The target is a Rid family hydrolase from Pseudomonadota, and the sequence used may be just one domain of the protein. The site was mostly helical, with an adjoining loop and a little strand, and the binder was an antibody Fv.

Target sequence: MESDDISLQTECVLNKIKGILESSGYAIDDVIQSRLYLTEIEEWQQVARIHGHYFRDSRPAFTLLHVLPFPEKKMKVAIDIVAKKRQVAINE

Starting Fv: VH: EVHLVESGGGLVQPGRSLRLSCAASGFTLSRYTMHWVRQAPGKGLEWVSDILSTSTNAGYADSVKGRFTVSRDNAKNSLYLQMNSLRGEDTAIYYCAKESSGNPRPGEPGLGVWGQGTTVTVSS VL: DIQMTQSPILLSASVGDRVTITCRASQSISNYLNWYQQRTNGSPRLLIYAASKLQSGVPSRFSGSGSGTDFTLTINSLQPDDEADYYCQQYDLFSYMTFGAGTRLEIK

Co-folded model of the target and the binder:
């Protein structure tokens, strides 16, 4: 974590996820499920809004959870995702 | 004092390109979600694009997706809109706008600071 | 995509009046709604965010209410410089922002 700012941490995690997806032949629009884990629930709206910016087109199943602190004390957010390859439309 | 100044508008033929600029002063642009909003003559406001506090995530309205690209230069504290394949319906005043609540502050964003706008006219 | 329907399109009122402008979303947007004012030849100005919260520097005669799909902007004791266009705008979590078509307020 390079920042104590939960919004910047959220962007950082999502950018890393995007990079991992792309290196694996996926796009962020292939994400069908997303889970956010927050240590500071009061910040949930800004985290959810940042998350929403990445997923406006795929609109994955979305779960947000309040959790106890992570082993890394400065870490305020963790995100996991599930992605599935989209089918190419044949009759277009 | 926080303000935004758009530039780069003008008269262009359909199919041509323009790049709009938005110079920010009084705040660090990279800490805020920034937006482009346009207004056609005699019409209402239309959201065009946004870019998060990092330059890695941007969104676009369906009407401009694939033709417009938003970007920023943090060293110049400036936001840009590259507009390609321009059409008559892109004729508008283009505003840049700053969310009033930035990172890390609460996620109920409104567009709290607007520039004066720059006019783009696409005409044959 | 979320459509925002404003009414009325045109509103005429006198100084001192209480006026209301309504905005309807095509689906629930909770309280993710902003209101803006735009005077002739001016840039838009944020009035209300989160459906009901007054932006700093905006006079208290402006208020917002509603949640879900139906929202209202109210101007109490109308002043001459309130003559403007008014726009609602949604920012739902998984949606691109969209504006209503606008309401023009004219002062008699």
């Amino acid at each position: 974590m390079e920042s104590d700012d939960i919004s910047l941490q959220t962007e950082c995690v999502l950018n890393k996820i995007k990079g991992i997806l792309e290196s694996s032949g996926y796009a962020i629009d292939d994400v069908i499920q997303s889970r956010l884990y927050l240590t500071e629930i009061e910040e949930w709206q800004q985290v959810a809004r940042i998350h929403g910016h990445y997923f406006r087109d795929s609109r994955p199943a979305f779960t947000l959870l309040h959790v106890l602190p992570f082993p890394e004390k400065k870490m305020k957010v963790a995100i996991d995702i599930v992605a599935k390859k989209r089918q190419v439309a044949i009759n277009e | 004092e926080v303000h935004l100044v758009e530039s780069g508008g003008g008269l262009v033929q359909p199919g041509r390109s323009l790049r709009l600029s938005c110079a920010a002063s009084g705040f660090t642009l990279s800490r805020y979600t920034m937006h482009w909003v346009r207004q056609a003559p005699g019409k209402g406001l239309e959201w065009v694009s946004d870019i998060l506090s990092t330059s890695t995530n941007a969104g676009y309205a369906d009407s401009v997706k694939g033709r417009f690209t938003v970007s920023r230069d943090n060293a110049k504290n400036s936001l840009y809109l590259q507009m390609n394949s321009l059409r008559g319906e892109d004729t508008a005043i283009y505003y840049c706008a700053k969310e009033s609540s930035g990172n890390p502050r609460p996620g109920e964003p409104g567009l709290g600071v607007w520039g004066q706008g720059t006019t783009v006219t696409v005409s044959s | 995509d979320i459509q925002m329907t404003q009414s009325p399109i045109l509103l005429s009122a006198s100084v001192g009046d209480r006026v209301t402008i309504t905005c309807r979303a095509s689906q629930s947007i909770s309280n993710y709604l902003n209101w803006y004012q735009q005077r002739t030849n001016g840039s838009p100005r944020l009035l209300i965010y989160a459906a009901s919260k007054l932006q700093s520097g905006v006079p208290s005669r402006f208020s917002g209410s509603g949640s879900g799909t139906d929202f209202t902007l109210t101007i109490n004791s109308l002043q001459p410089d309130d003559e403007a266009d008014y726009y609602c705008q949604q920012y739902d979590l998984f949606s691109y922002m969209t504006f209503g078509a606008g309401t023009r307020l004219e002062i008699k």

Residues are numbered sequentially along each chain, not by an antibody scheme. All structures were modelled, and every effect on binding is a computational judgement of a predicted interface, not a measurement.

At the start, CDR-H2 lay against target E11, N15, H53 and Y54. Heavy D50 and E99 formed salt bridges with target R56 and R49, respectively, while CDR-L3 reached from target A48 to F62. Each design was built on the best so far, the incumbent, and compared with it.

## Heavy 53 and 106

Heavy S53→F/P106→G was expected to be a stronger binder than the starting Fv. In CDR-H2, the serine had hydrogen-bonded to target E11, whereas the phenylalanine packed against it. Heavy 106, in CDR-H3, only grazed target Q46 before and after. Added nonpolar surface may have helped, though the two substitutions could not be separated. Both were carried forward.

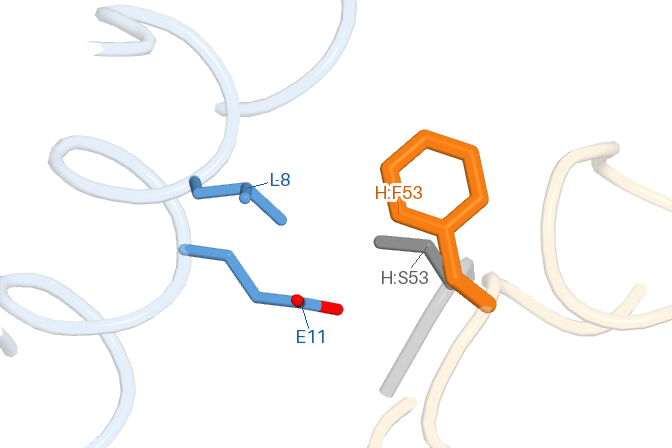
Heavy S53→F beside target L8 and E11, with the old side chain gray, the new one orange and target residues blue. These views use one predicted model apiece and draw its polar contacts as dashes; the text follows the consensus of the predictions, so the two can differ.

## Heavy 109 and light 94

Heavy P109→V/light F94→Y gave an expected stronger binder. The CDR-H3 valine packed on target R49, as proline had. In CDR-L3, the tyrosine kept the packing on target H51, G52 and F55 and the backbone hydrogen bond to R59, and traded packing on R59 and F62 for R56. It also hydrogen-bonded to target H51, which a phenylalanine side chain cannot do. Light Y91 gained contacts with target R49. Credit belonged to the pair, and this design became the incumbent.

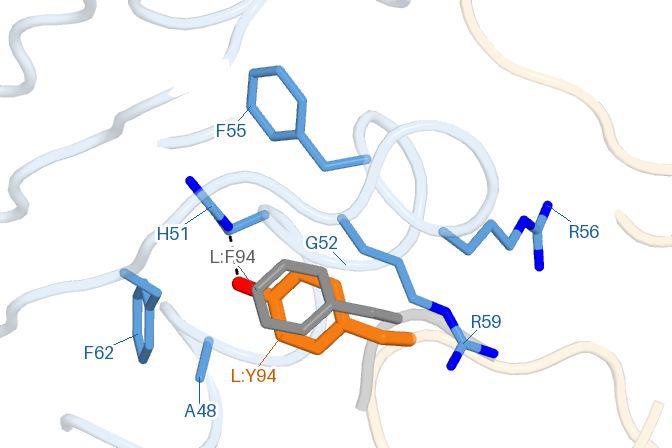
Light F94→Y among target H51, G52, F55, R56, R59 and F62.

## Heavy 59 and 106

With heavy G59→L/G106→D, the Fv was expected to be a much weaker binder. The CDR-H2 glycine had scarcely reached target R56; the leucine packed on target H53, while the aspartate stayed peripheral. Heavy D50 lost its salt bridge to target R56, and heavy L52 and F53 lost some packing. The leucine may have crowded its neighbours, but either substitution could have been responsible. Neither was kept.

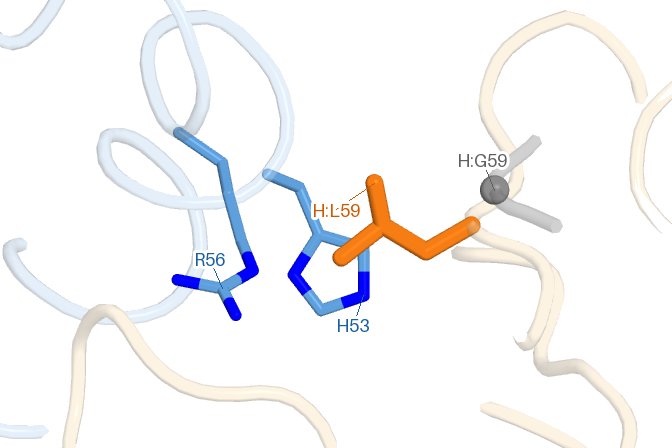
Heavy G59→L near target H53 and R56.

## Heavy 109

Heavy V109→I was expected to make a much weaker binder. Both side chains packed on target R49, but light Y91 lost its contacts with that arginine, and light Y94 came off target R56. So large an effect from one extra carbon suggested that room here was limited. Valine stayed.

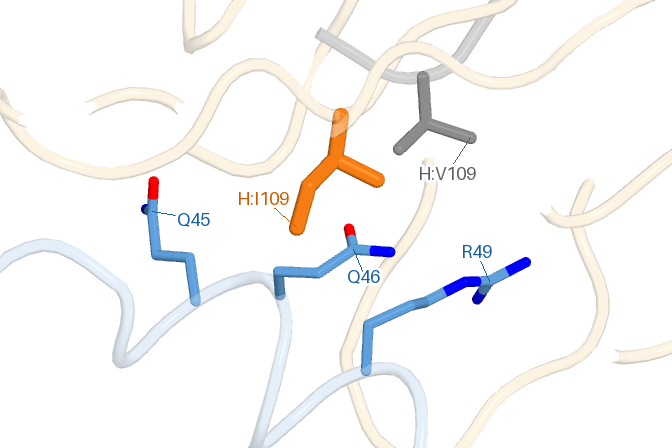
Heavy V109→I with target Q45, Q46 and R49.

## Heavy 106 and light 94

The expectation for heavy G106→K/light Y94→F was a weaker binder. The lysine, like the glycine, only brushed target Q45. The phenylalanine packed on target G52 and F62 but lacked the tyrosine's hydrogen bonds to H51 and R59 and much of its packing. That pointed to a role for the hydroxyl, though the lysine might have contributed. The incumbent stood.

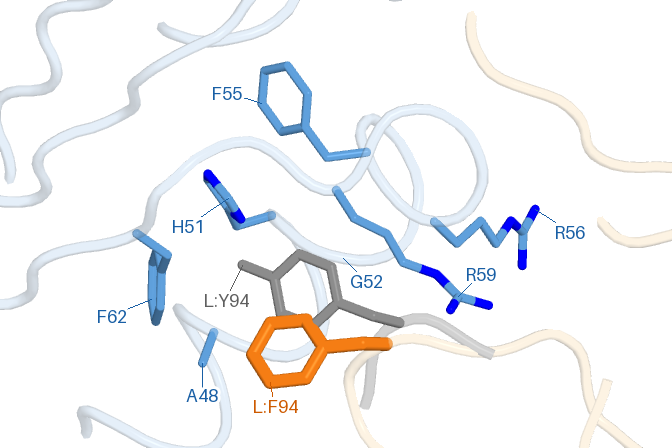
Light Y94→F among target H51, G52, F55, R56, R59 and F62.

## Light 94

Light Y94→R produced an expected much weaker binder and was dropped. Arginine packed only on target F62, giving up all of the tyrosine's contacts. A flexible cation was probably a poor substitute for a flat ring, especially close to target R56 and R59.

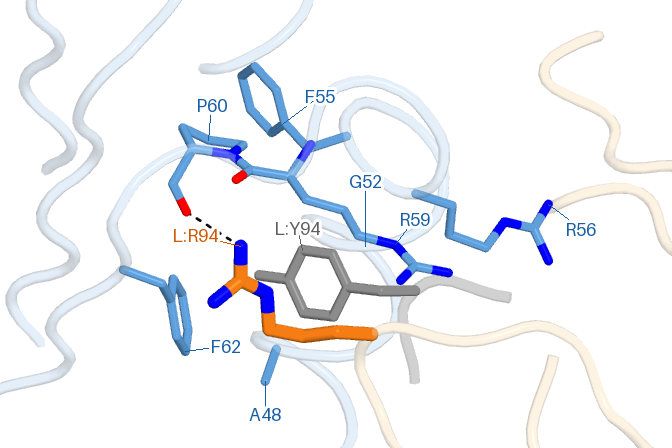
Light Y94→R near target F55, R56, R59 and F62.

## Heavy 53

Heavy F53→L was expected to be a much weaker binder. In the incumbent, the ring packed on target S7, L8, E11 and I50. Leucine kept the backbone hydrogen bond to E11 but packed only on S7 and L8. The pose shifted, and heavy D50 switched its salt bridge from target R56 to R49. Hydrophobicity alone seemed insufficient without the ring's reach, and phenylalanine was retained.

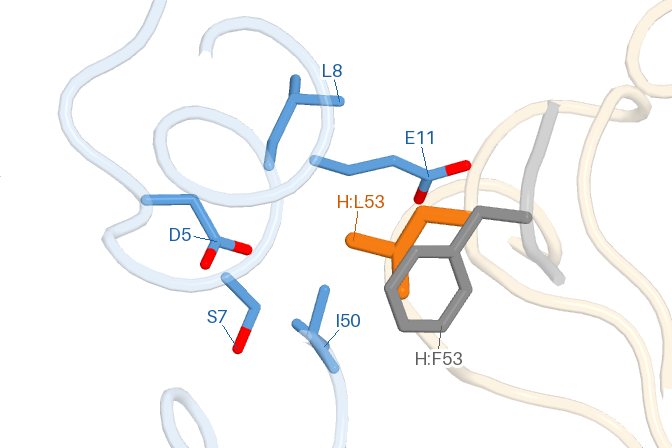
Heavy F53→L against target S7, L8, E11 and I50.

## Heavy 53 and 109

For heavy F53→A/V109→A, a weaker binder was expected. Heavy A53 kept only the backbone hydrogen bond to target E11, while heavy A109 still packed on target R49. Losing the ring's packing was the likelier cause, although the substitutions were made together. Both were discarded.

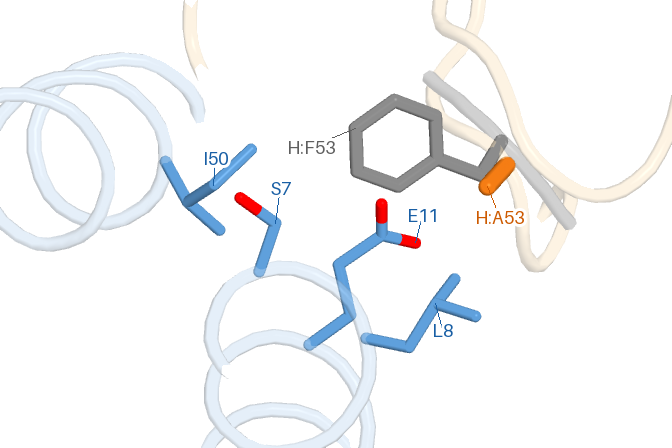
Heavy F53→A with target S7, L8, E11 and I50.

## Heavy 54

Heavy T54→V left an expected much weaker binder. This CDR-H2 threonine had hydrogen-bonded to target E11 through both backbone and side chain. Valine, similar in shape but without the hydroxyl, made neither bond and packed on target S7, L8 and E11 instead. Nonpolar contact apparently could not replace a donor to the carboxylate, so threonine stayed.

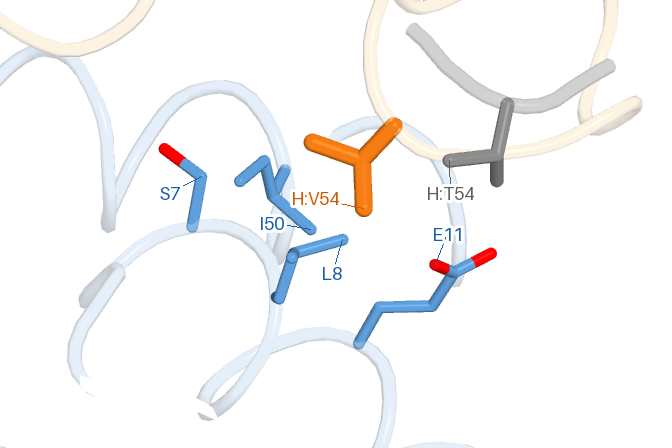
Heavy T54→V near target S7, L8 and E11, with the old binder laid onto the new pose.

## Light 32 and 94

Light Y32→A/Y94→L was expected to be a much weaker binder. The CDR-L1 tyrosine had only skimmed target W44 and Q45, and alanine made no lasting contact. Light L94 kept the backbone hydrogen bond to target R59 but lost the ring's packing and the bond to H51. That looked like the greater loss, though it was not isolated. The incumbent remained.

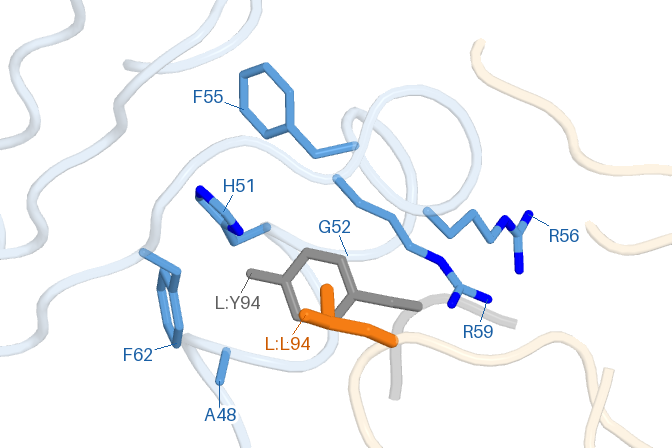
Light Y94→L among target H51, G52, F55, R56 and R59.

## Heavy 52

A weaker binder was expected from heavy L52→N. This CDR-H2 leucine had packed on target E11, I50, H53 and Y54. Asparagine hydrogen-bonded to E11 and Y54 but packed only on E11, and heavy F53 lost touch with target I50. The patch seemed to value nonpolar cover above extra hydrogen bonds, and leucine was kept.

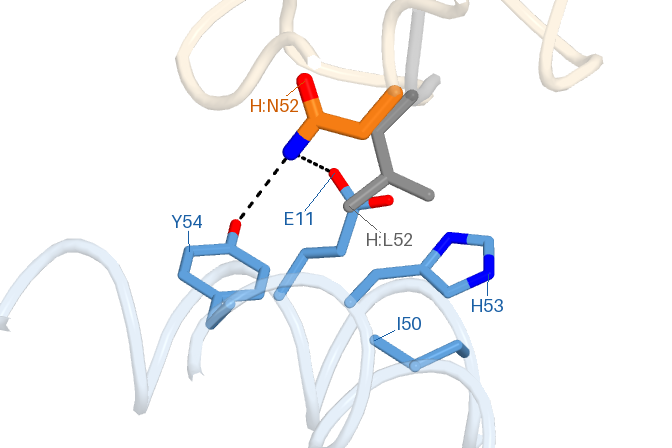
Heavy L52→N against target E11, I50, H53 and Y54.

## Heavy 105

Heavy R105→K was expected to be a stronger binder. Both CDR-H3 cations made only glancing contact with target Q46, so direct contacts did not explain it. Elsewhere, heavy G102 gained a backbone hydrogen bond to target S7, heavy N103 packed on target D5, and heavy T54 bonded to target N15, while light Y91 left target R49. The loop may have settled differently. This design became the incumbent.

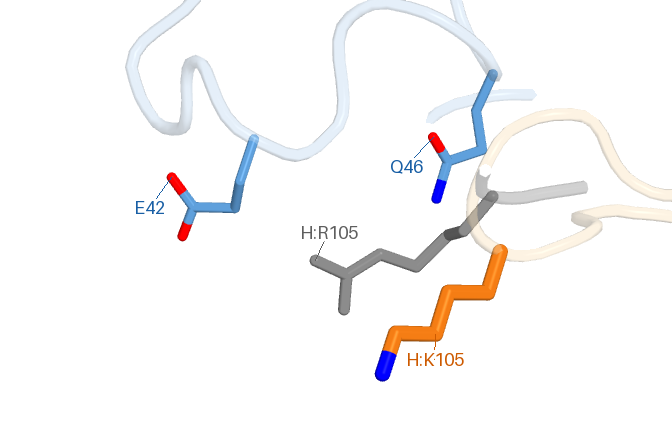
Heavy R105→K near target E42 and Q46.

## Heavy 54

On this background, heavy T54→V was expected to give a much weaker binder. Valine kept the backbone hydrogen bond and packing at target E11, but lost the side-chain bonds to E11 and N15. CDR-H3 contacts with target D5 and S7 were also lost. The hydroxyl again appeared to matter, and the substitution was rejected.

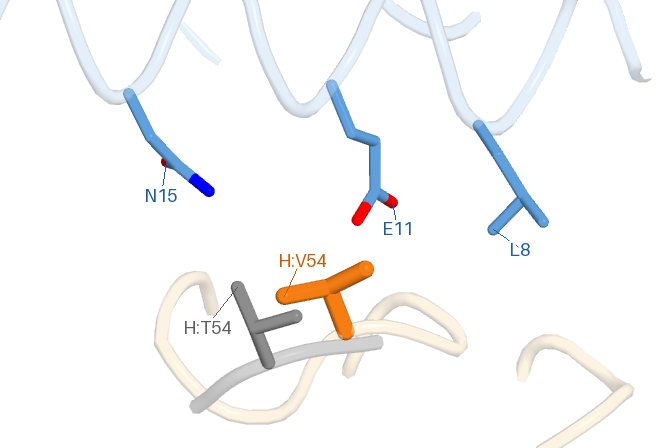
Heavy T54→V beside target L8, E11 and N15.

## Heavy 53 and 57

Heavy F53→A/N57→H yielded an expected much weaker binder. The alanine lost all of the ring's packing. In CDR-H2, heavy N57 had packed on target H53 and Y54; histidine stayed on Y54 and hydrogen-bonded to the H53 backbone. The pose moved, and heavy D50 exchanged target R56 for R49. The resemblance to heavy F53→L cast suspicion on the missing ring. Neither substitution was kept.

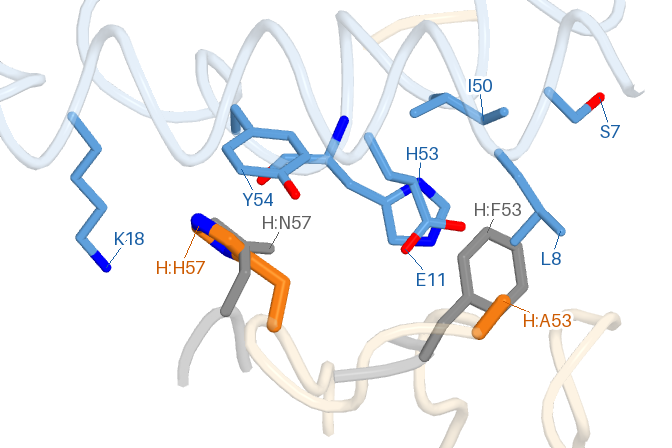
Heavy F53→A/N57→H with target S7, L8, E11, I50, H53 and Y54.

## Heavy 57 and 104

Heavy N57→H/P104→K was expected to be a weaker binder. The histidine kept the asparagine's packing and added hydrogen bonds to target K18 and the H53 backbone. The CDR-H3 proline had lightly touched target Q46 and R49, whereas lysine found no steady partner. Heavy G102 and N103 lost hydrogen bonds to target S7, hinting at a disturbed loop. The incumbent held.

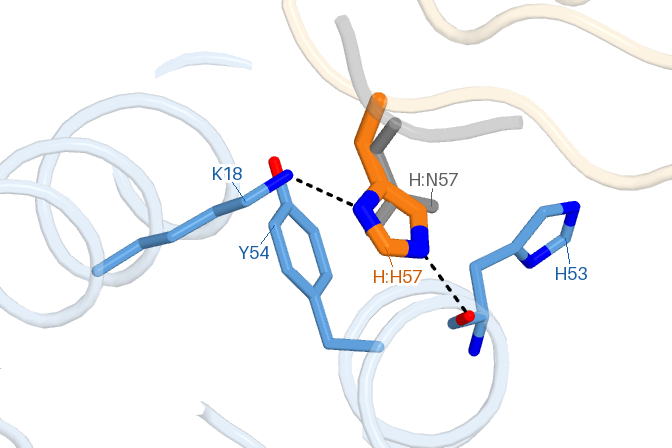
Heavy N57→H near target K18, H53 and Y54.

## Heavy 57

Alone, heavy N57→H was expected to be about as strong a binder as the incumbent. It again packed on target H53 and Y54 and hydrogen-bonded to K18 and the H53 backbone. Those bonds may have done little more than replace bonds to water. Asparagine was retained.

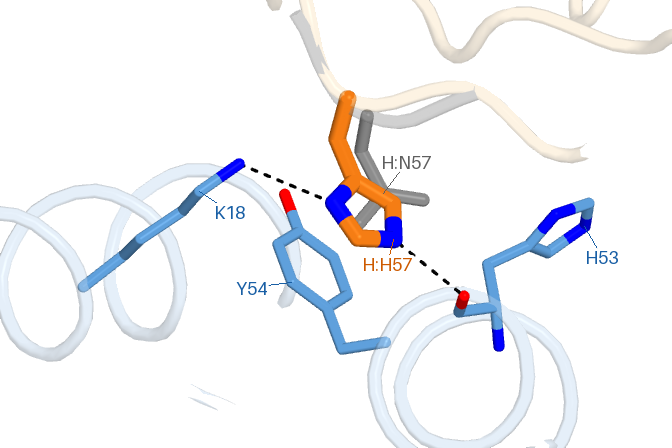
Heavy N57→H with target K18, H53 and Y54.

## Heavy 104

Heavy P104→K by itself made an expected weaker binder, enough to account for its result alongside heavy N57→H. Lysine lost the proline's faint contacts with target Q46 and R49, and heavy G102 and N103 again lost hydrogen bonds to target S7. Proline restricts the backbone and probably held CDR-H3 in shape. It stayed.

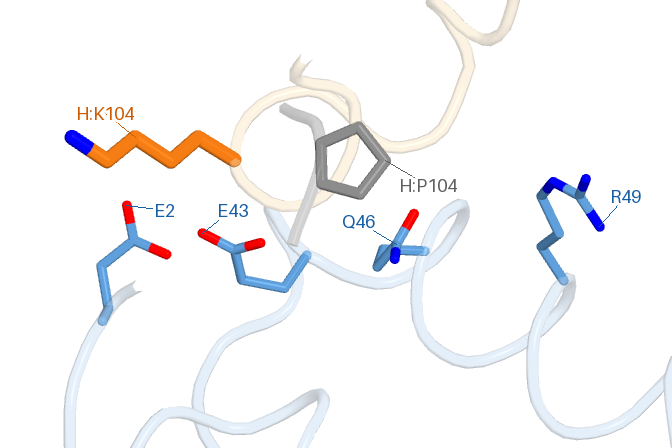
Heavy P104→K near target E43, Q46 and R49.

## Heavy 53

With heavy F53→A alone, a much weaker binder was expected. The packing on target S7, L8, E11 and I50 vanished, leaving the backbone hydrogen bond to E11. The pose shifted, heavy D50 lost target R56, and heavy L52 and N57 lost some packing. The ring appeared to anchor CDR-H2, and it was kept.

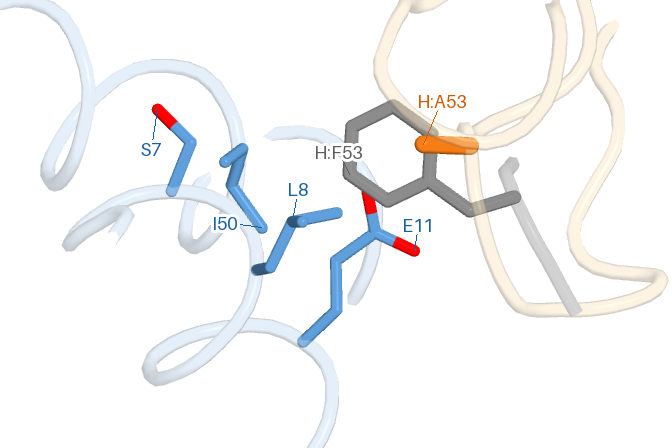
Heavy F53→A against target S7, L8, E11 and I50.

## The final design

The best design carried heavy S53→F/R105→K/P106→G/P109→V and light F94→Y. It had a confidently modelled interface and was expected to be a much stronger binder than the starting Fv.

Final Fv: VH: EVHLVESGGGLVQPGRSLRLSCAASGFTLSRYTMHWVRQAPGKGLEWVSDILFTSTNAGYADSVKGRFTVSRDNAKNSLYLQMNSLRGEDTAIYYCAKESSGNPKGGEVGLGVWGQGTTVTVSS VL: DIQMTQSPILLSASVGDRVTITCRASQSISNYLNWYQQRTNGSPRLLIYAASKLQSGVPSRFSGSGSGTDFTLTINSLQPDDEADYYCQQYDLYSYMTFGAGTRLEIK

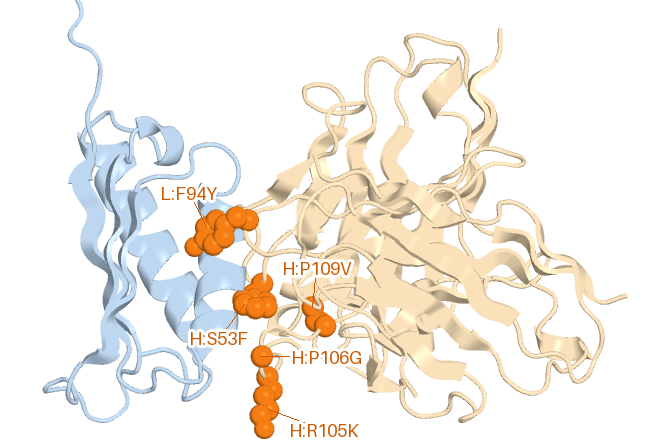
The whole final complex, with the target pale blue, the binder pale orange and side chains that differ from the start as orange spheres.

The predictions favored two aromatic anchors: phenylalanine at heavy 53, covering target S7, L8, E11 and I50, and tyrosine at light 94, packing on target H51, G52 and F55 and hydrogen-bonding to H51. Beside the first, they favored nonpolar leucine at heavy 52 and the threonine hydroxyl at heavy 54, which served target E11 and N15. In CDR-H3, they preferred proline at heavy 104, lysine over arginine at 105, and valine over isoleucine at 109. Heavy 57 accepted asparagine or histidine.

The final interface also retained the salt bridges from heavy D50 and E99 to target R56 and R49, and the contacts of light L93 and Y96, though none of these positions was varied. The predictions argued against removing either ring, losing the heavy 54 hydroxyl, enlarging heavy 109, or trading heavy 52's packing for hydrogen bonds.